Designing a minibinder for a bacterial HIT domain-containing protein

A protein surface made largely of loops poses a mixed chemical problem. Proline and aromatic rings lie beside glutamine amides, charged side chains and exposed backbone, and a partner has to cover the nonpolar parts while compensating any polar group that it takes out of water. The site studied here, on a bacterial HIT domain-containing protein, was such a surface, bordered by helices. The binder was a helical miniprotein of 94 residues.

Target sequence: MSTPACKACVGTWPDRSHLIADCELTRAYLHDDQFFPGWTVLVLKRHATELFHLSRDERSRLMEEVSGVAALLAQKWQAVKINYELLGNQLPHIHWHLIPRLPQDPAPLEPVWRIAHEPVRLAPDALASEIDRLRKIWPFHPNQSPVNL

Starting binder sequence: GLSPSLDRLFRRALRLARRAAKGKDGKKGRRRALREFKRALRIAARIYRRAGQRELARAFRRLAKNYDGSLAIIRANARYLIVTLRKLRRELRR

Structure prediction before any mutation:
């Protein structure tokens, strides 16, 4: 099945320089705007656009990855809450936004999409440092091969 | 109205947060901004406890203990804190 129009499949989104780590089913990237620190995007490796298109086993394993990364972010940032967002109106390829909400949040009852702000884009050195910090505590081992290939 | 001691805590936290928001580039600048921001967070914890918001006060204390990040993230979070503290200060003055 051809997906030449899907930016996630052809690798033009997210930016490869923002890659934190692979999981079994997803790749994890730092969101390019870090105004909300720790905002992470989990992108499903294969092309699928709806949760109900996945097998029960795939959905179960996907949710374990979502939960594991969310727990890491909550601990690292001492988040009051993680927002879990699966939208897809602009890019239907399944990708989860995991967004730590911190105690200084001036609009904690609003979704981040309604909060006007100046983007915080990390310079390459700062980006590499943030990624390195996350890799050191990543909950999925990057060198382990799946036992059930 | 705010008590004078609580108003003093707001002034101290806002001053520190403003300094952190304008932190200078470089390793020494980042370290100073980080120290200033973490101190502002600890004072924010005291402010929220005084305001009867114990869960948020605990969250601020934990964040202050564990916080680290690039200068850009520190600056942005300091700006967040300024907005949030000004909003609370206004609410408490009513």
């Amino acid at each position: 099945m051809s997906t030449p129009a899907c930016k996630a499949c052809v690798g033009t989104w997210p930016d490869r320089s923002h890659l934190i780590a692979d999981c079994e089913l997803t790749r994890a990237y730092l969101h390019d705007d870090q105004f909300f620190p720790g905002w992470t995007v989990l992108v499903l490796k294969r092309h699928a656009t709806e949760l109900f298109h996945l097998s029960r086993d795939e959905r179960s394993r996907l949710m374990e990855e979502v939960s594991g990364v969310a727990a890491l972010l909550a601990q690292k940032w001492q988040a009051v809450k993680i927002n879990y967002e699966l939208l897809g109106n602009q890019l239907p390829h399944i990708h989860w936004h995991l967004i730590p909400r911190l105690p200084q949040d001036p609009a904690p009852l609003e979704p981040v999409w309604r909060i006007a702000h100046e983007p915080v884009r990390l310079a390459p050195d700062a980006l590499a440092s943030e990624i390195d910090r996350l890799r050191k505590i990543w909950p999925f081992h990057p060198n382990q091969s799946p036992v059930n290939l | 109205g705010l008590s004078p001691s609580l108003d003093r805590l707001f002034r101290r936290a806002l001053r520190l947060a403003r300094r952190a928001a304008k932190g200078k580039d470089g390793k020494k600048g980042r370290r100073r901004a980080l120290r200033e921001f973490k101190r502002a967070l600890r004072i924010a914890a005291r402010i929220y406890r005084r305001a009867g918001q114990r869960e948020l006060a605990r969250a601020f204390r934990r964040l202050a203990k564990n916080y680290d990040g690039s200068l850009a993230i520190i600056r942005a979070n300091a700006r967040y804190l300024i907005v949030t503290l000004r909003k609370l200060r206004r609410e408490l003055r009513r």

Every structure and every effect on binding described here was predicted by computation, and none was measured.

In the starting model, the binder's third helix lay against target Q78, P103 and Q104. The loop after it passed target W77, A126, E130 and R133, and the fourth helix ran across the target loops at Q34 to P37 and Q104 to P106. Each trial made one edit to the baseline, meaning the best design up to that point.

1. A76L, in the fourth helix, scored below the baseline. The alanine had only grazed target V120, whereas leucine packed against both V120 and P37. Elsewhere, binder Y80 gained a hydrogen bond to the backbone of target F35, and binder K87 lost its bond to the backbone of target P106. The longer side chain may have reached the target at the cost of shifting the helix. Alanine was retained.

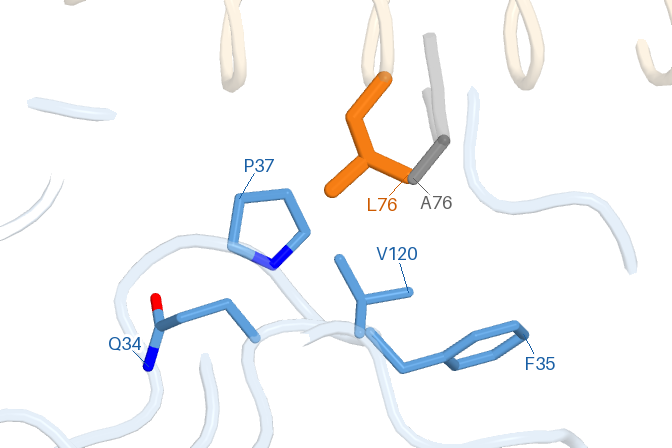
Binder edit A76L near target Q34, F35, P37 and V120, with the old side chain in gray, the new one in orange and target residues in blue. These views use one predicted model apiece and draw its polar contacts as dashes; some don't hold up in repeat predictions, and the text doesn't count them.

2. N77L, one position along, gave a predicted loss. The asparagine had rested on target P37 and formed a hydrogen bond with target Q104. Leucine could not be placed with confidence, so its contacts offered no explanation. A bulkier, wholly nonpolar group may have been a poor neighbor for the glutamine amide, and the edit was dropped.

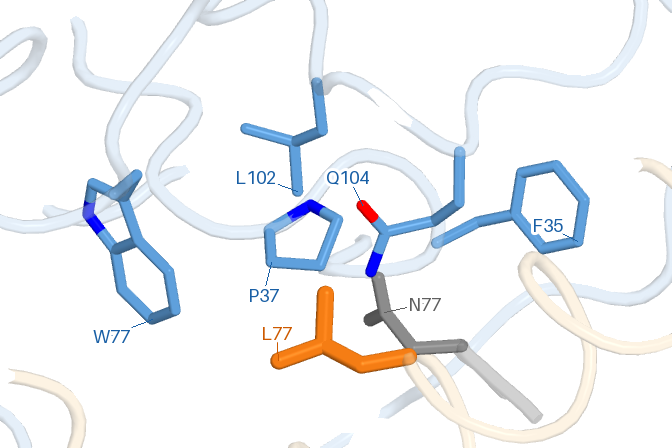
Binder edit N77L among target F35, P37, W77, L102 and Q104.

3. G69R, in the loop between the third and fourth helices, scored far below the baseline and was discarded. The glycine had made only faint contact with target E130 and R133, and the position of the arginine remained uncertain. A nearby glutamate might attract a positive charge, but the target's own arginine would repel it. The loop may also have needed the small size or backbone freedom of glycine.

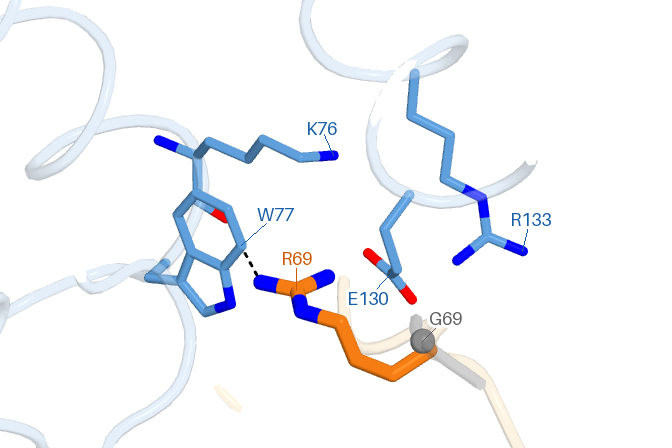
Binder edit G69R beside target K76, W77, E130 and R133.

4. Y80H, in the fourth helix, brought a predicted gain. Tyrosine had spread over target F35, F36, Q104, D105 and P106, while histidine kept only F35, Q104 and P106. Target Q78 also exchanged a contact with binder N66 for one with binder L63. The smaller, more polar ring plausibly fitted better between the two target loops, even though it touched less of them. H80 was carried forward.

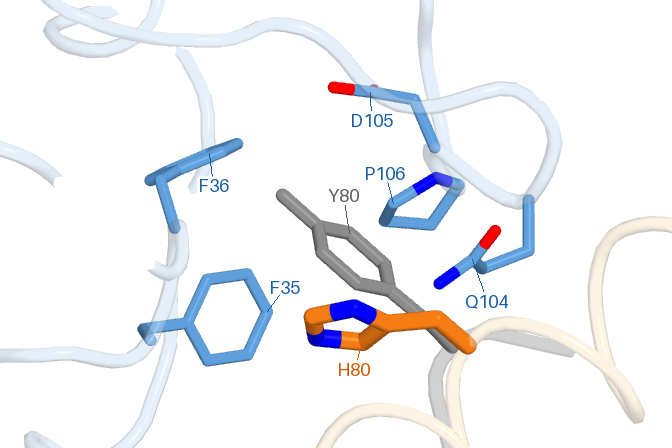
Binder edit Y80H with target F35, F36, Q104, D105 and P106.

5. L63M, in the third helix, scored about level with the new baseline. Leucine had packed against target W77, Q78 and P103. The more flexible methionine gave up W77, kept the other two and reached target L102 and Q104. One nonpolar side chain apparently served about as well as the other, and leucine stayed.

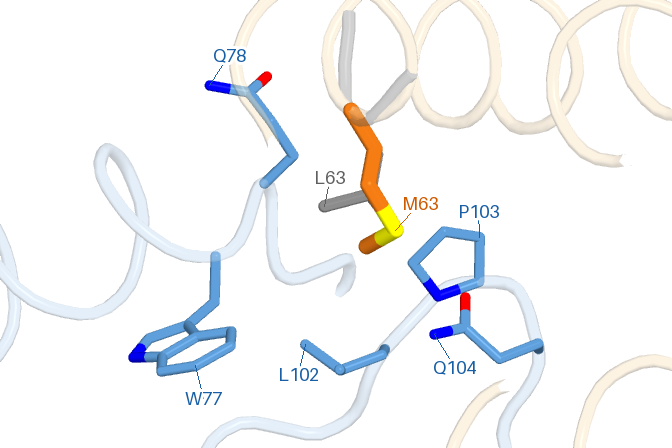
Binder edit L63M among target W77, Q78, L102, P103 and Q104.

6. T84L, in the fourth helix, caused a large predicted loss. Threonine had packed against target Q104 and made hydrogen bonds to the backbone of Q104 and D105. Leucine preserved the packing but had no hydroxyl for those bonds, and binder V83 also lost contact with target P106. This stretch of target backbone probably needed a small polar partner, so the result argued for the threonine that was kept.

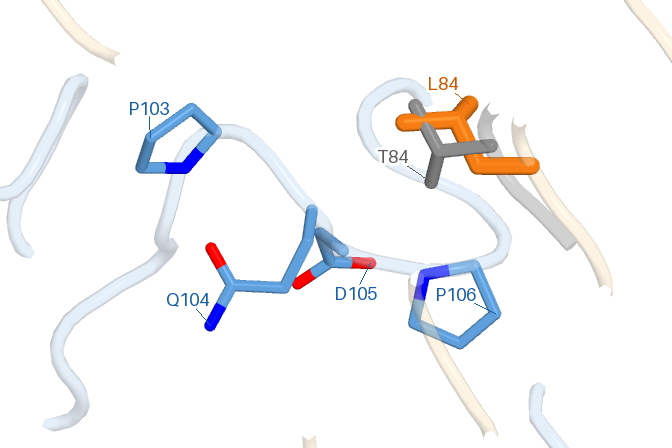
Binder edit T84L against target P103, Q104, D105 and P106.

7. With F60W, in the third helix, the design scored far below the baseline. Phenylalanine had lain against target P103 and Q104, but the model gave no reliable placement for tryptophan. The larger double ring may not have fitted the space available, although no specific clash could be identified. Phenylalanine remained.

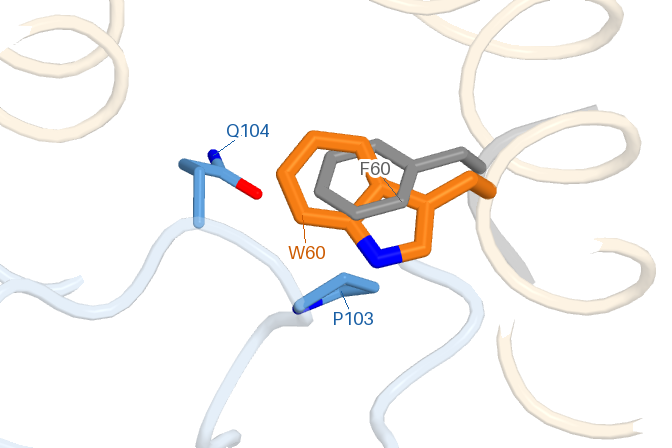
Binder edit F60W next to target P103 and Q104.

8. N66F, at the end of the third helix, made essentially no predicted difference. Asparagine had only brushed target Q78, and phenylalanine packed against it, while the contact between binder V83 and target P106 disappeared. The two changes may have offset each other, or extra covering of this glutamine may have been worth little. The baseline was unchanged.

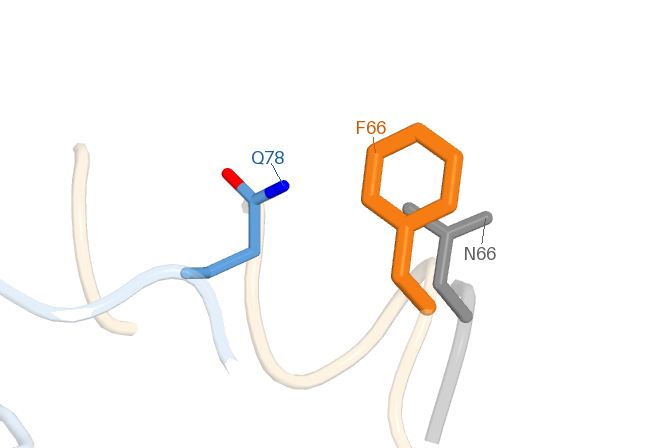
Binder edit N66F beside target Q78.

9. I73W, early in the fourth helix, led to a predicted loss. Isoleucine had sat among target Q34, P37, W77, L122 and E130. Tryptophan kept all of these neighbors and added a hydrogen bond to Q34, so the contacts alone did not explain the result. One possibility was that the indole ring crowded a hollow that isoleucine already filled. The edit was not kept.

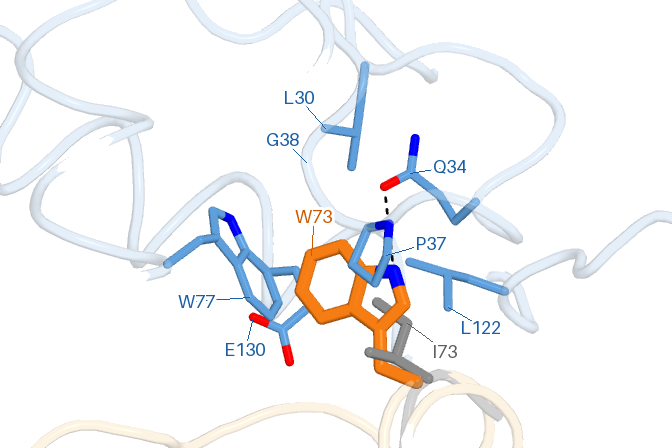
Binder edit I73W among target Q34, P37, W77, L122 and E130.

10. L81K, also in the fourth helix, produced a large predicted loss and was set aside. Both side chains packed against target Q104, but with lysine present, binder T84 lost its hydrogen bonds to the backbone of target Q104 and D105. A charge at this nonpolar position may have disturbed the seating of the helix one turn away. The same bonds had vanished with T84L, which strengthened the inference that they mattered.

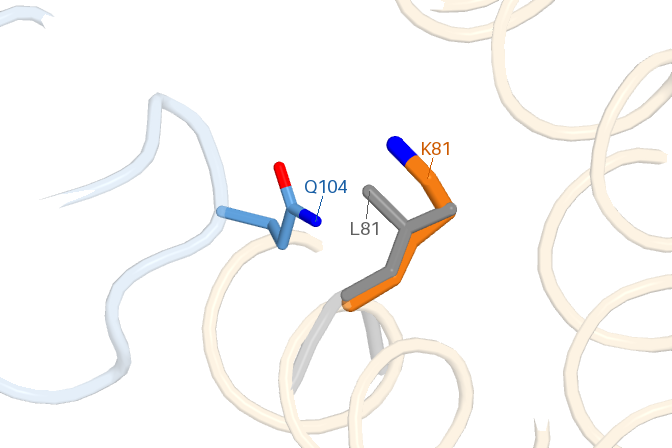
Binder edit L81K next to target Q104.

11. S70P, in the connecting loop, scored above the baseline. Serine had touched target A126 and E130 and used its backbone to hydrogen-bond to E130. Proline lacked that bond and packed against target L122 and E130. Binder D68 lost its salt bridge to target R133, and binder L63 left target P103, but a close approach of like charges between binder R30 and target R133 also disappeared. Nonpolar packing, a stiffer loop or reduced repulsion could each have contributed. P70 joined H80 in the baseline.

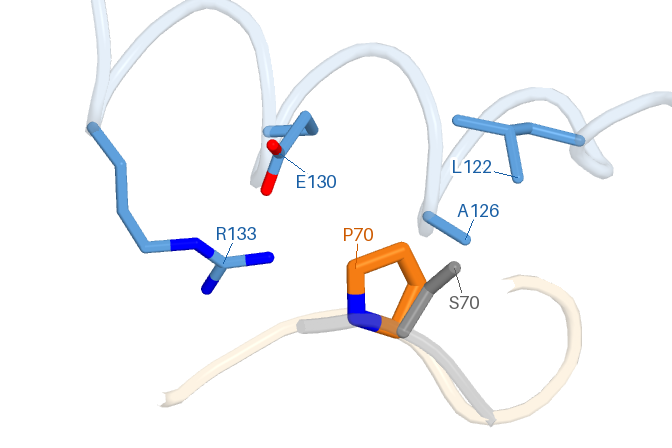
Binder edit S70P with target L122, A126, E130 and R133.

12. A76V, in the fourth helix, yielded a predicted gain. Alanine by then packed against target V120, and valine kept that contact while adding target F35. Taken with the loss for leucine, this suggested a shallow nonpolar space suited to a compact branched side chain, although the two edits had been made on different baselines. V76 was carried forward with P70 and H80.

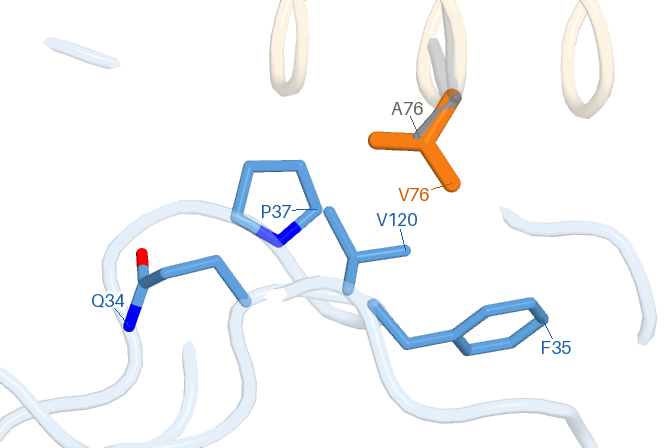
Binder edit A76V near target Q34, F35, P37 and V120.

13. G69F, in the loop, scored below the baseline. Where glycine had lain just within reach of target E130 and R133, phenylalanine packed against target K76 and W77. Binder L63 and Y67 both lost contact with W77 and binder I73 left target Q34, though L63 regained target P103. The new ring seemed to displace existing packing. Since arginine had also brought a loss, the position probably had little tolerance for bulk, and glycine stayed.

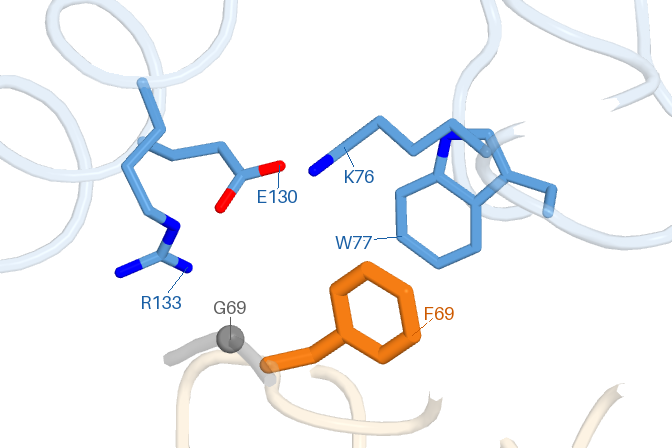
Binder edit G69F beside target K76, W77, E130 and R133.

14. P70N, at the next loop position, resulted in a predicted loss. Proline in this baseline had packed against target L122, A126 and E130. Asparagine kept A126 and formed a hydrogen bond to E130, but gave up L122. Binder I73 traded target Q34 for E130, and binder H80 lost a hydrogen bond that it had by then acquired to the backbone of target F35. Proline had thus outscored two polar residues that bonded to E130, suggesting that its shape or rigidity counted for more, and it was retained.

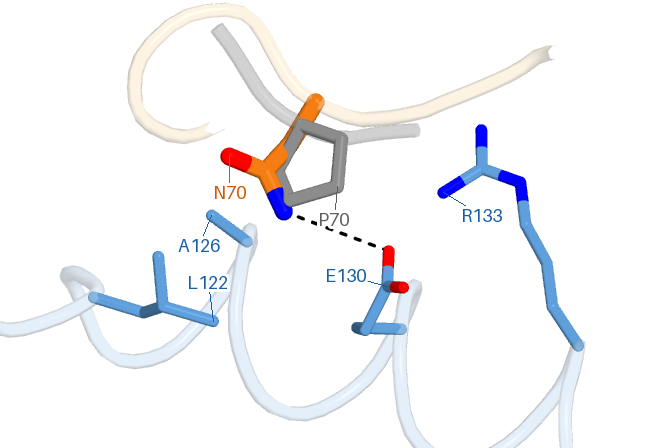
Binder edit P70N with target L122, A126, E130 and R133.

15. N77S, in the fourth helix, left the prediction about where it was. Asparagine had hydrogen-bonded to target Q104, whereas serine scarcely reached either Q104 or P37. That bond therefore appeared dispensable, and the earlier loss with leucine more likely reflected its bulk or nonpolar character. The baseline kept asparagine.

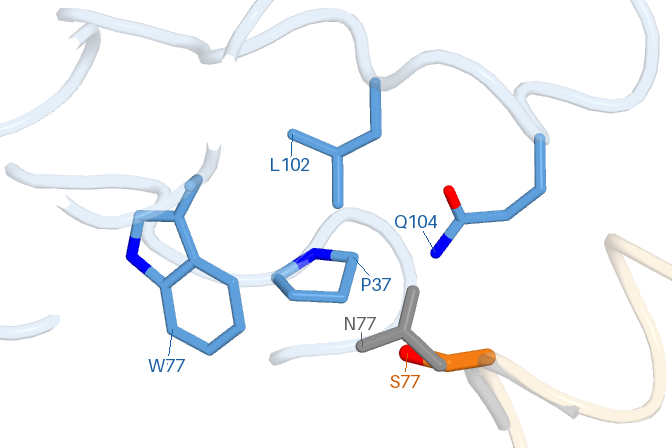
Binder edit N77S among target P37, W77, L102 and Q104.

16. R62A, in the third helix, scored on a par with the baseline and was not adopted. Arginine had packed against target Q78, no longer making the hydrogen bond seen in the starting model, and alanine still reached the same residue. The long side chain and its charge seemed to add little at this position.

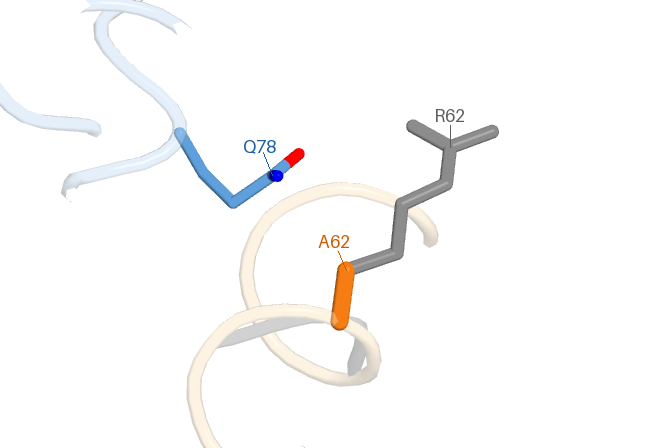
Binder edit R62A beside target Q78.

The best design overall was the one reached in trial 12, which combined S70P, A76V and Y80H. It scored far above the starting binder, and its interface was predicted with confidence.

Final binder sequence: GLSPSLDRLFRRALRLARRAAKGKDGKKGRRRALREFKRALRIAARIYRRAGQRELARAFRRLAKNYDGPLAIIRVNARHLIVTLRKLRRELRR

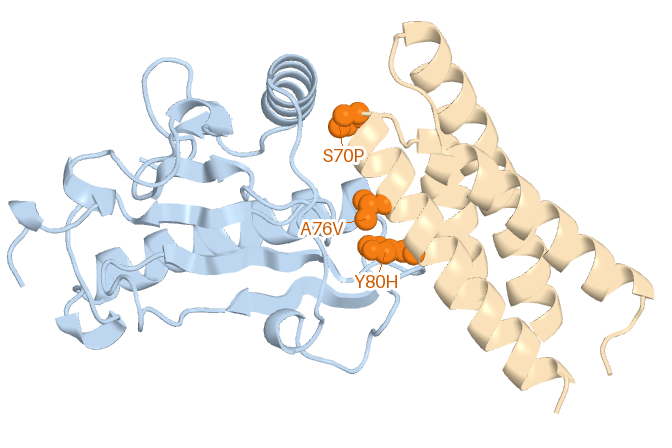
The whole final complex, with the target in pale blue, the binder in pale orange and the side chains that differ from the start as orange spheres.

The predictions favored a binder whose fourth helix carried most of the interface with side chains of moderate size. Compact branched residues suited the more nonpolar part of the site, with binder I73 against target Q34, P37, W77 and L122, and binder V76 against target F35 and V120. A small polar ring, binder H80, suited the space between target F35 and the loop from Q104 to P106. The backbone of that loop appeared to want hydrogen-bond partners, which binder T84 and K87 supplied, with nonpolar L81 alongside. Binder position 77 accepted either asparagine or serine.

In the rest of the binder, the predictions favored glycine at 69, proline at 70 against target L122, A126 and E130, and phenylalanine at 60 over target P103 and Q104. Binder positions 62, 63 and 66, around target Q78, were indifferent to the replacements tried. The changes to avoid were tryptophan at 60 or 73, a large side chain at 69, a polar replacement for proline at 70, leucine at 76, 77 or 84, and lysine at 81. Added contacts alone were a poor guide to predicted binding, which seemed to depend more on fitting each side chain to its space and keeping the target's loop backbone hydrogen-bonded.